Target, a SUI1 domain-containing protein from a Halobacteriovoraceae bacterium: MPKINKKEEPNIIWSDEEGFDPKKNKQKKKKPNQQIIPAEITLEIKREKKGRGGKEVCVISAFPSGHDYFKDLTKKLKRLCGTGGTFKGDCIEIQGDQREKMQEFLKNLGFGVKFTGG

Starting antibody Fv, heavy and light chains: VH: QVQLVESGGGVVQPGRSLRLSCAASGFTFSKYGMHWVRQAPGKGLEWVAIIWYDGSKKYYADSVKGRFTISRDNSKNTLHLQMNSLRAEDTAIYYCARDGPPGKGYGLPDGMGVWGQGTTVTVSS VL: QSVLTQPPSVSEAPRQRVTISCSGSSSIDRYTPVNWYQQFPGKAPKLLIYYNNRRPSGVSDRFSGSKSGTSASLAISGLQSEDEAYYYCAALDPFRFTAVFGGGTKLTVL

In silico complex, binder last:
């Protein structure tokens, strides 16, 4: 039985600005960086091998490019995994095969997580 | 019509066990993470435990780890808290609460938008 | 161990504005979302603010939340006697995989 119910009940739309989401015609500019809401994002994680040495790297993507939240998230993932990593703007690279550890952490922050490239 | 109803509270001696239940209705229980939160008399809220929507992950406050076990039965829409080796400081009202954030299907403590009325556990010598 | 610090009490006259602070140690960083709960004596808590500044349906716009760095605030404008309650902030500690509440703030409306 499919059921719905999640947070999509007509829950409020945030109204910290007038109207819902930036009104199309409202002040042109005031659109600051929006707060990242993990529950609205499904991250993709794939494992790759780089170089002839075959070193494994996990690549996390499918998030708003360049947002400082993800630069900070890169630091947290490196700390979590105890390994190196780089924020590339449109993706995060973390050394090693860390997919399961990262999935648990990211889901606990509220993100959806999908493994791709399997 | 969304509702959570706790039961199973009572008075027990230290060292004994008690099992709390929380019956959920009015929503798709299996889509939501669930929490237990307690409040000792005259004190603030203390988060106790969370279980993911599918039961696959469980996390506990340090004060109860090793003694309490959270579980759920999605076919019966029930949440449980098994409390072993009870101590006087476990005396509290115990609330069950639904994790509130939009459902990616995993229970995470982003906010608890639906609460039961609580069931009282008294551990007295 | 994570700790969220709130003043034990605040008070203010009716119709005025009051703020309640919540600050964390290392577990509330710039991107950690903070939630706020209202609790009247003898009642279950009620979610008032989630994701720092969002209100669930049915919560008056007299309540607003904000966060700057590692410090979060709940503001209540147009204060009414019905706002006397305890207010709790809460957040996730992502590295311990646990949630934590602040100690609570009793609001008295003078």

The site is largely helical. The light chain starts against target Gln35 to Glu40 and Asp68 to Leu80, and both chains meet target Glu104 to Leu109. Numbering is sequential along each chain; residues marked heavy or light are the antibody's, and all others are the target's. Every structure and binding effect here is computed, not measured.

Heavy Trp52→Ser + heavy Pro109→Leu + light Asp29→Glu + light Pro94→Trp is predicted to undermine the interaction severely. No reliable pose emerges. In the incumbent (the best design so far), heavy Trp52 of CDR-H2 lies against Lys107 and hydrogen-bonds to Asn108, while light Pro94 of CDR-L3 rests on Phe105 and Leu109. Serine may be too small for the first site, and tryptophan too bulky for the second.

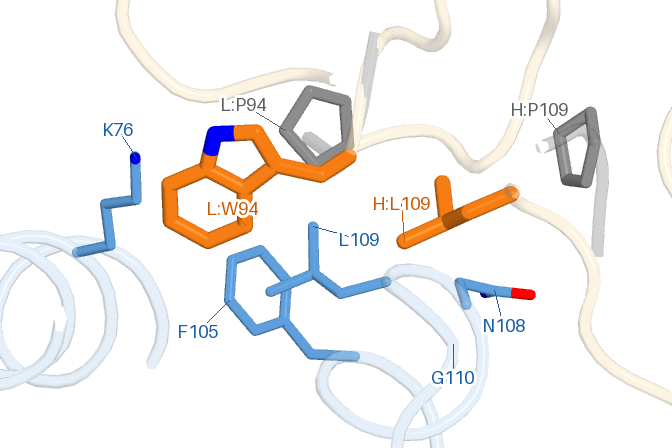
Light Pro94→Trp and heavy Pro109→Leu on the earlier pose near Phe105, Asn108 and Leu109, with old side chains gray, new ones orange and target residues blue. These views use one predicted model apiece and draw its polar contacts as dashes; the discussion ignores those that don't recur across predictions.

The heavy Thr28→Ile + light Tyr31→His + light Asn52→Ile + light Arg54→Lys variant is predicted to bind far more weakly than the incumbent. Light His31 of CDR-L1 hydrogen-bonds to Asp72 but leaves Asp68. In CDR-L2, light Ile52 cannot keep the hydrogen bond to Gln35, and light Lys54 picks one up while giving up Ile37 and the Glu40 salt bridge. The pose shifts, also costing heavy-chain hydrogen bonds to Asn108.

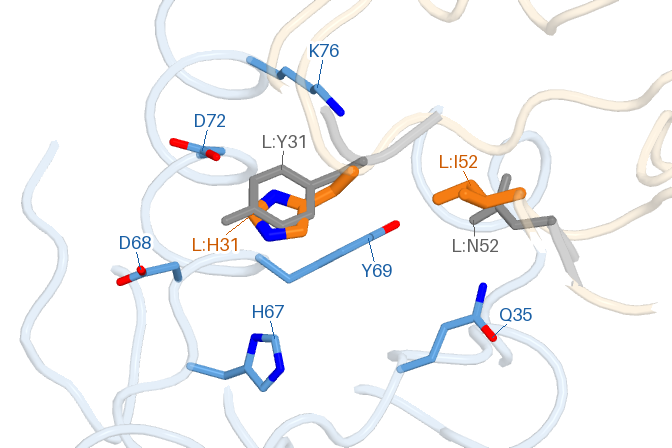
Light Tyr31→His and light Asn52→Ile, with Gln35, Asp68, Tyr69 and Asp72.

Once light Ser57→Phe + light Leu92→Met + light Phe97→Glu is made, the binder is expected to grip far more loosely. Its placement becomes uncertain. Light Phe97 of CDR-L3 sits against Glu104, Phe105 and Asn108, so glutamate plausibly replaces aromatic packing with charge repulsion.

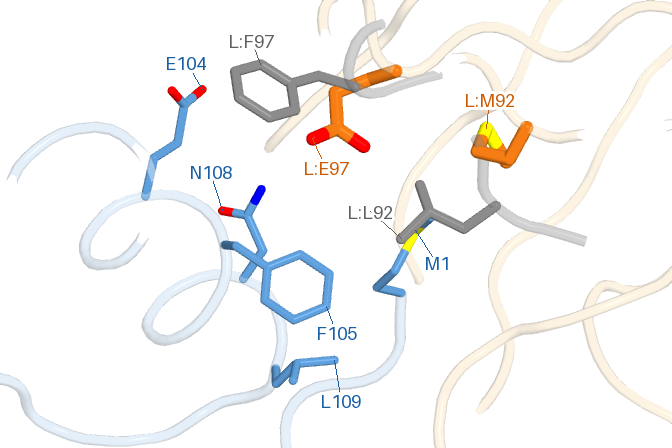
Light Phe97→Glu and light Leu92→Met, with Glu104, Phe105, Asn108 and Leu109.

With heavy Pro101→Gly + heavy Pro102→Tyr + light Arg54→Tyr, the modelled interaction is reinforced. Neither CDR-H3 proline has a steady contact, whereas heavy Tyr102 reaches Ile13 and Phe20 in a shifted pose. That hydrophobic contact may outweigh the lost salt bridge from light position 54, which still touches Ile37. This becomes the incumbent.

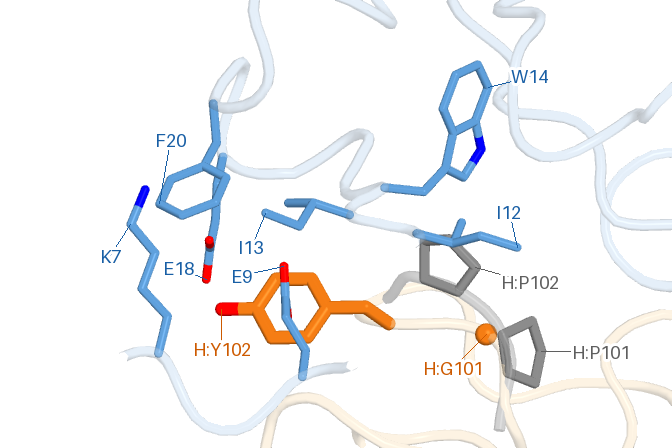
Heavy Pro102→Tyr and heavy Pro101→Gly, with Ile12, Ile13, Trp14 and Phe20.

Against the incumbent, heavy Lys31→Asn + light Pro33→Leu + light Pro94→Leu gives much weaker predicted binding. The complex has no dependable pose. Of the original residues only light Pro94 steadily touches the target, at Phe105, though losing either rigid proline could reshape its loop.

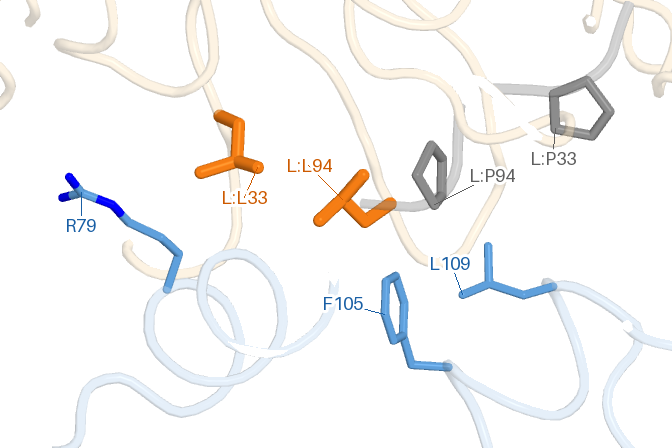
Light Pro94→Leu and light Pro33→Leu, with Arg79, Phe105 and Leu109.

After heavy Tyr102→Val + light Tyr31→Leu, the predicted grip is far looser. No trustworthy pose is found. Smaller aliphatic side chains probably cannot cover what the two rings do: Ile13 and Phe20 on the heavy side, Asp68, Tyr69 and Asp72 on the light.

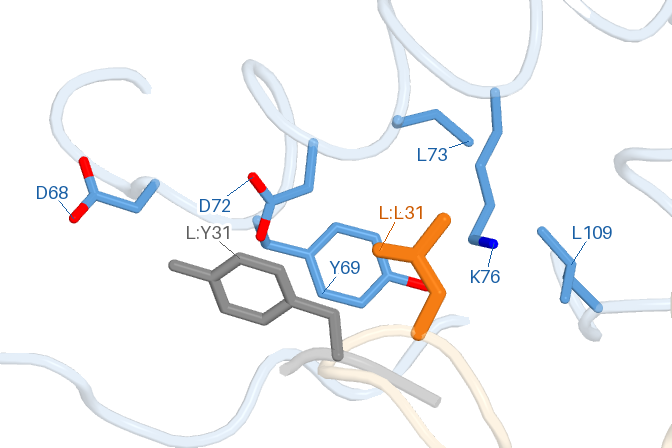
Light Tyr31→Leu, with Asp68, Tyr69 and Asp72.

Heavy Tyr102→Leu + heavy Gly103→Thr + light Tyr54→Thr badly undermines the computed interaction. The pose is unresolved. The rings lying on Ile13, Phe20 and Ile37 are removed, and threonine may restrict the backbone where heavy Gly103 grazes Trp14.

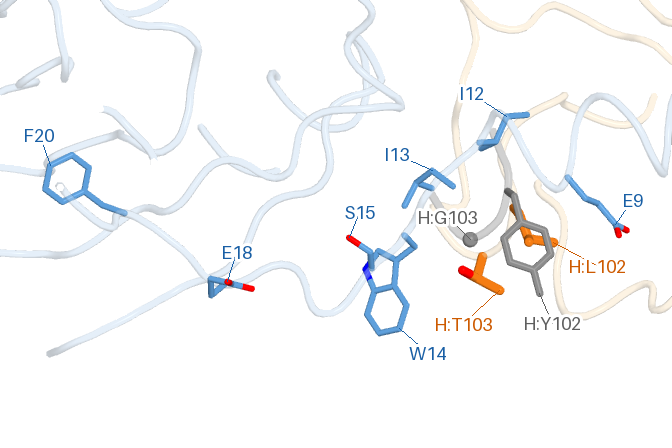
Heavy Tyr102→Leu and heavy Gly103→Thr, with Ile13, Trp14 and Phe20.

The heavy Tyr102→Asp + heavy Pro109→Thr variant binds far more weakly in the prediction. Heavy Asp102, short and charged, loses Ile13 and Phe20, and heavy Thr109 only brushes Leu109, where proline packs. New light-chain contacts in the shifted pose apparently fail to compensate.

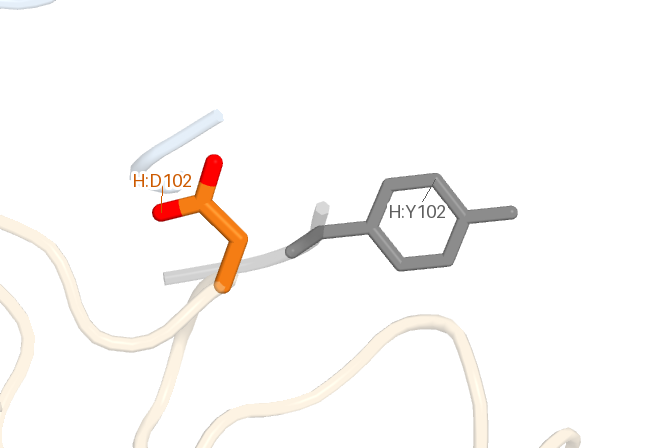
Heavy Tyr102→Asp, with the old binder laid onto the new pose and no target residue close enough to draw.

With heavy Arg98→Ile + heavy Gly107→Gln + light Asp29→Trp, the binder is expected to hold much more loosely. No convincing pose forms. Tryptophan cannot replace light Asp29's salt bridge to Lys76, and glutamine may crowd the spot where heavy Gly107 skims Asn108.

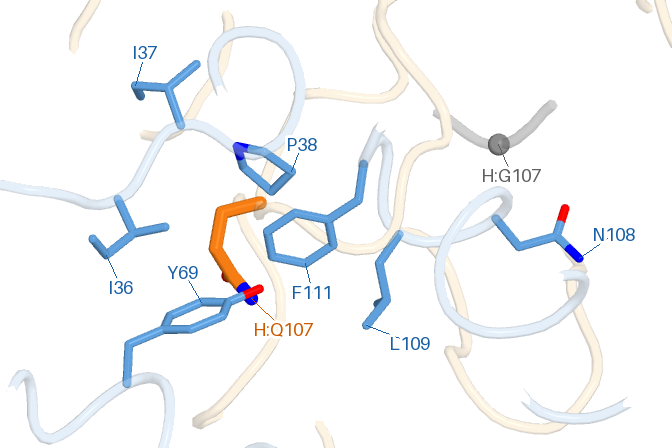
Heavy Gly107→Gln on the earlier pose, with Tyr69, Asn108 and Leu109.

Light Tyr54→Arg + light Phe97→Tyr is predicted to strengthen the interaction. Light Arg54 keeps Ile37 and restores the Glu40 salt bridge, while light Tyr97 preserves the ring against Glu104, Phe105 and Asn108. The pose shifts and heavy Tyr102 leaves Phe20. Either substitution could supply the gain, and both enter the incumbent.

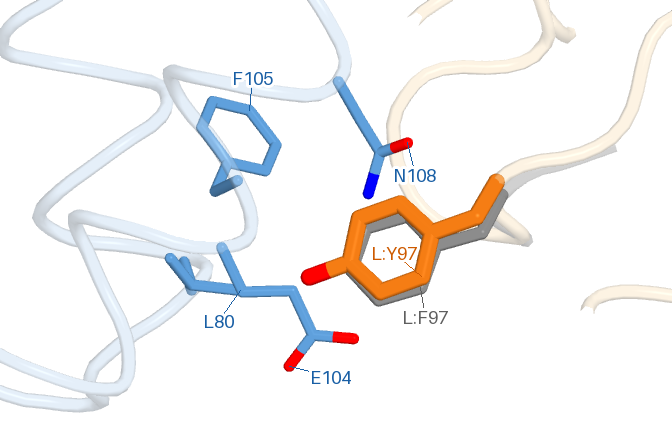
Light Phe97→Tyr near Glu104, Phe105 and Asn108, with the old binder laid onto the new pose.

Compared with this incumbent, heavy Lys31→Asn + light Pro94→Leu is predicted to bind far more weakly. Again no pose is reliable, now with light Pro33 intact. Heavy Lys31 of CDR-H1 has no steady contact, so suspicion falls on the proline against Phe105.

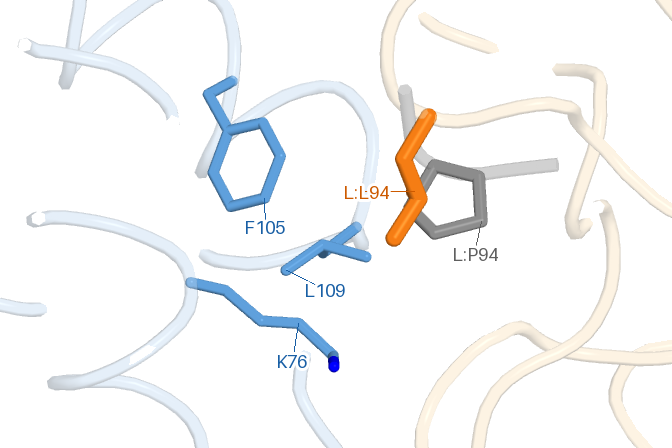
Light Pro94→Leu, with Lys76, Phe105 and Leu109.

Once heavy Lys31→Asn + light Thr98→Arg is made, the modelled grip loosens. Neither position steadily touches the target, so the effect seems indirect: the pose moves, dropping hydrogen bonds to Gln35 and the Gly110 backbone, along with heavy Pro109's packing. The milder loss here further implicates light Leu94 in the previous variant.

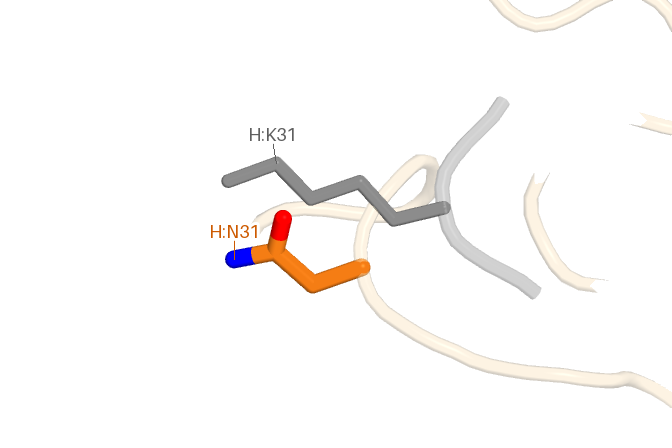
Heavy Lys31→Asn, with no target residue close enough to draw.

Through heavy Lys31→Asn + heavy Asp99→Thr + heavy Gly101→Pro + light Pro56→Asn, the predicted interaction is reinforced. Direct contacts explain little, since only heavy Pro101 even grazes the target, at Trp14. In the shifted pose, heavy Tyr102 gains Ile37 and heavy Leu108 forms a backbone-to-backbone hydrogen bond with Asn108, though the bond to Gly110 goes. CDR-H3 may be better seated. All four substitutions carry forward.

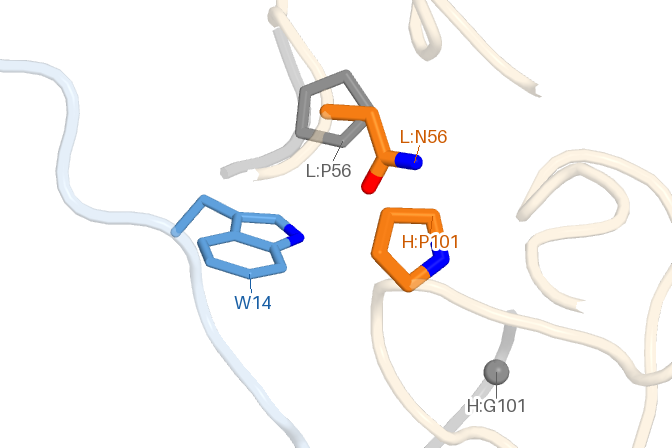
Heavy Gly101→Pro and light Pro56→Asn, with Trp14 drawn and the old binder laid onto the new pose.

The heavy Tyr106→Asn + light Tyr51→Thr + light Phe95→Tyr variant shows far weaker computed binding than the incumbent. It finds no credible pose. The substitutions remove heavy Tyr106's ring from Lys107 and Phe111, and light Tyr51's from Ile37 and Pro38. The hydroxyl added at light position 95 may also fit poorly among Lys76, Arg79, Leu80 and Phe105.

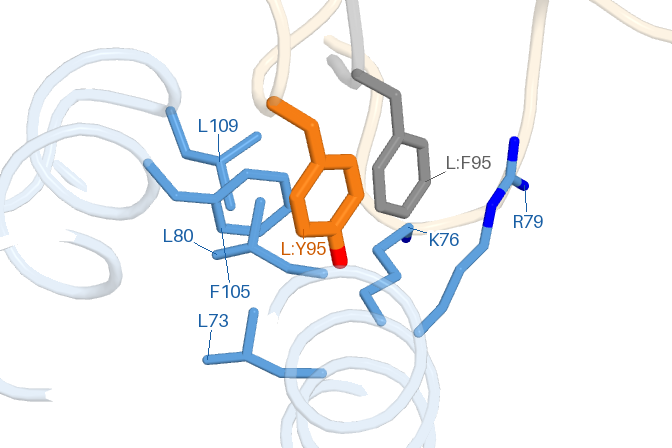
Light Phe95→Tyr on the earlier pose, with Lys76, Arg79, Leu80 and Phe105.

After heavy Trp52→Leu + light Tyr31→Asn, the binder is expected to grip far less tightly. Heavy Leu52 loses Lys107 and Asn108. Light Asn31 keeps Tyr69 and hydrogen-bonds to Asp72, but covers less of that helix, and the displaced heavy Tyr106 leaves Phe111. As with histidine, the added hydrogen bond does not rescue the variant.

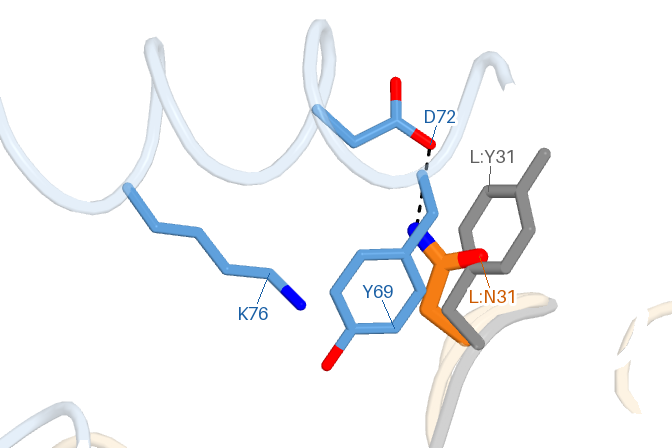
Light Tyr31→Asn near Tyr69, Asp72 and Lys76, with the old binder laid onto the new pose.

Light Phe95→Leu + light Tyr97→Leu weakens the modelled interaction. Light Leu95 merely brushes Arg79, light Leu97 loses Glu104, and light Pro94 slips off Phe105. Hydrophobicity alone seems insufficient here without the reach of the rings.

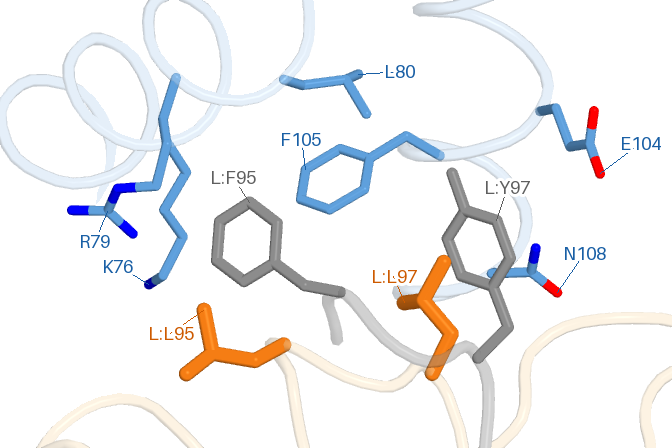
Light Tyr97→Leu and light Phe95→Leu, with Arg79, Leu80, Glu104 and Phe105.

Relative to the incumbent, heavy Asn31→Lys + heavy Tyr106→Arg + light Pro94→Phe is predicted to bind far more weakly. Heavy Arg106 stays against the like-charged Lys107 but loses both packing and a backbone hydrogen bond at Phe111. Light Phe94 adds Lys76 and Leu109 in a shifted pose, so a broader contact there does not ensure a better design.

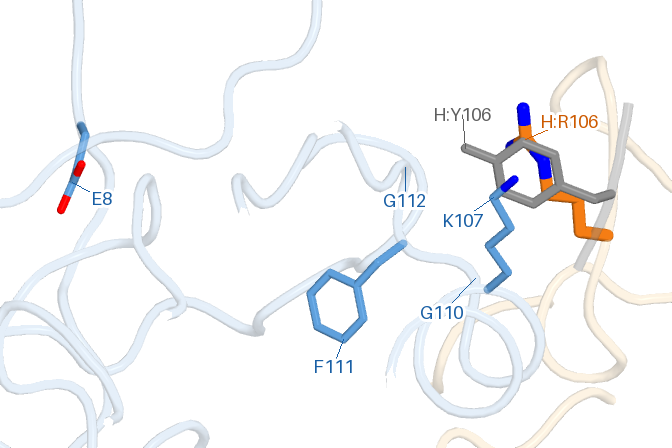
Heavy Tyr106→Arg, with Lys107, Gly110 and Phe111.

The best design overall is the last incumbent: VH: QVQLVESGGGVVQPGRSLRLSCAASGFTFSNYGMHWVRQAPGKGLEWVAIIWYDGSKKYYADSVKGRFTISRDNSKNTLHLQMNSLRAEDTAIYYCARTGPYGKGYGLPDGMGVWGQGTTVTVSS VL: QSVLTQPPSVSEAPRQRVTISCSGSSSIDRYTPVNWYQQFPGKAPKLLIYYNNRRNSGVSDRFSGSKSGTSASLAISGLQSEDEAYYYCAALDPFRYTAVFGGGTKLTVL

It differs from the start by heavy Lys31→Asn + heavy Asp99→Thr + heavy Pro102→Tyr + light Pro56→Asn + light Phe97→Tyr. Its predicted binding is far stronger, with a confidently modelled interface. Heavy Tyr102 now lies against Ile12, Ile37, Ala39 and Glu40, and light Arg54 keeps Ile37 without the salt bridge.

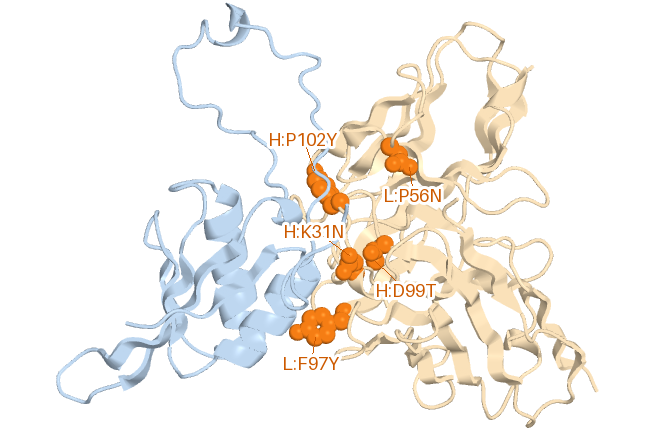
The final complex, with the target pale blue, the binder pale orange and side chains that differ from the start as orange spheres.

The predictions favor broad aromatic coverage of this target. Around the Glu104 to Phe111 stretch, that means heavy Trp52, heavy Tyr106, light Phe95 and a ring at light position 97, with compact prolines at light 94 and heavy 109. Light Tyr31 covers the Tyr69 helix, while light Tyr51 and heavy Tyr102 meet Ile37. Polar contacts accompany this packing, though several go untested: heavy Lys57 with Glu104, heavy Tyr59 with Glu104 and Asn108, light Asp29 with Lys76, and light Asn52 and light Asn53 with Gln35.

Because substitutions always come in groups, the role of any single position remains an inference. On that footing, the predictions argue against shrinking these rings or trading them for charges, placing an acid beside Glu104, and replacing light Pro94 with anything bulkier.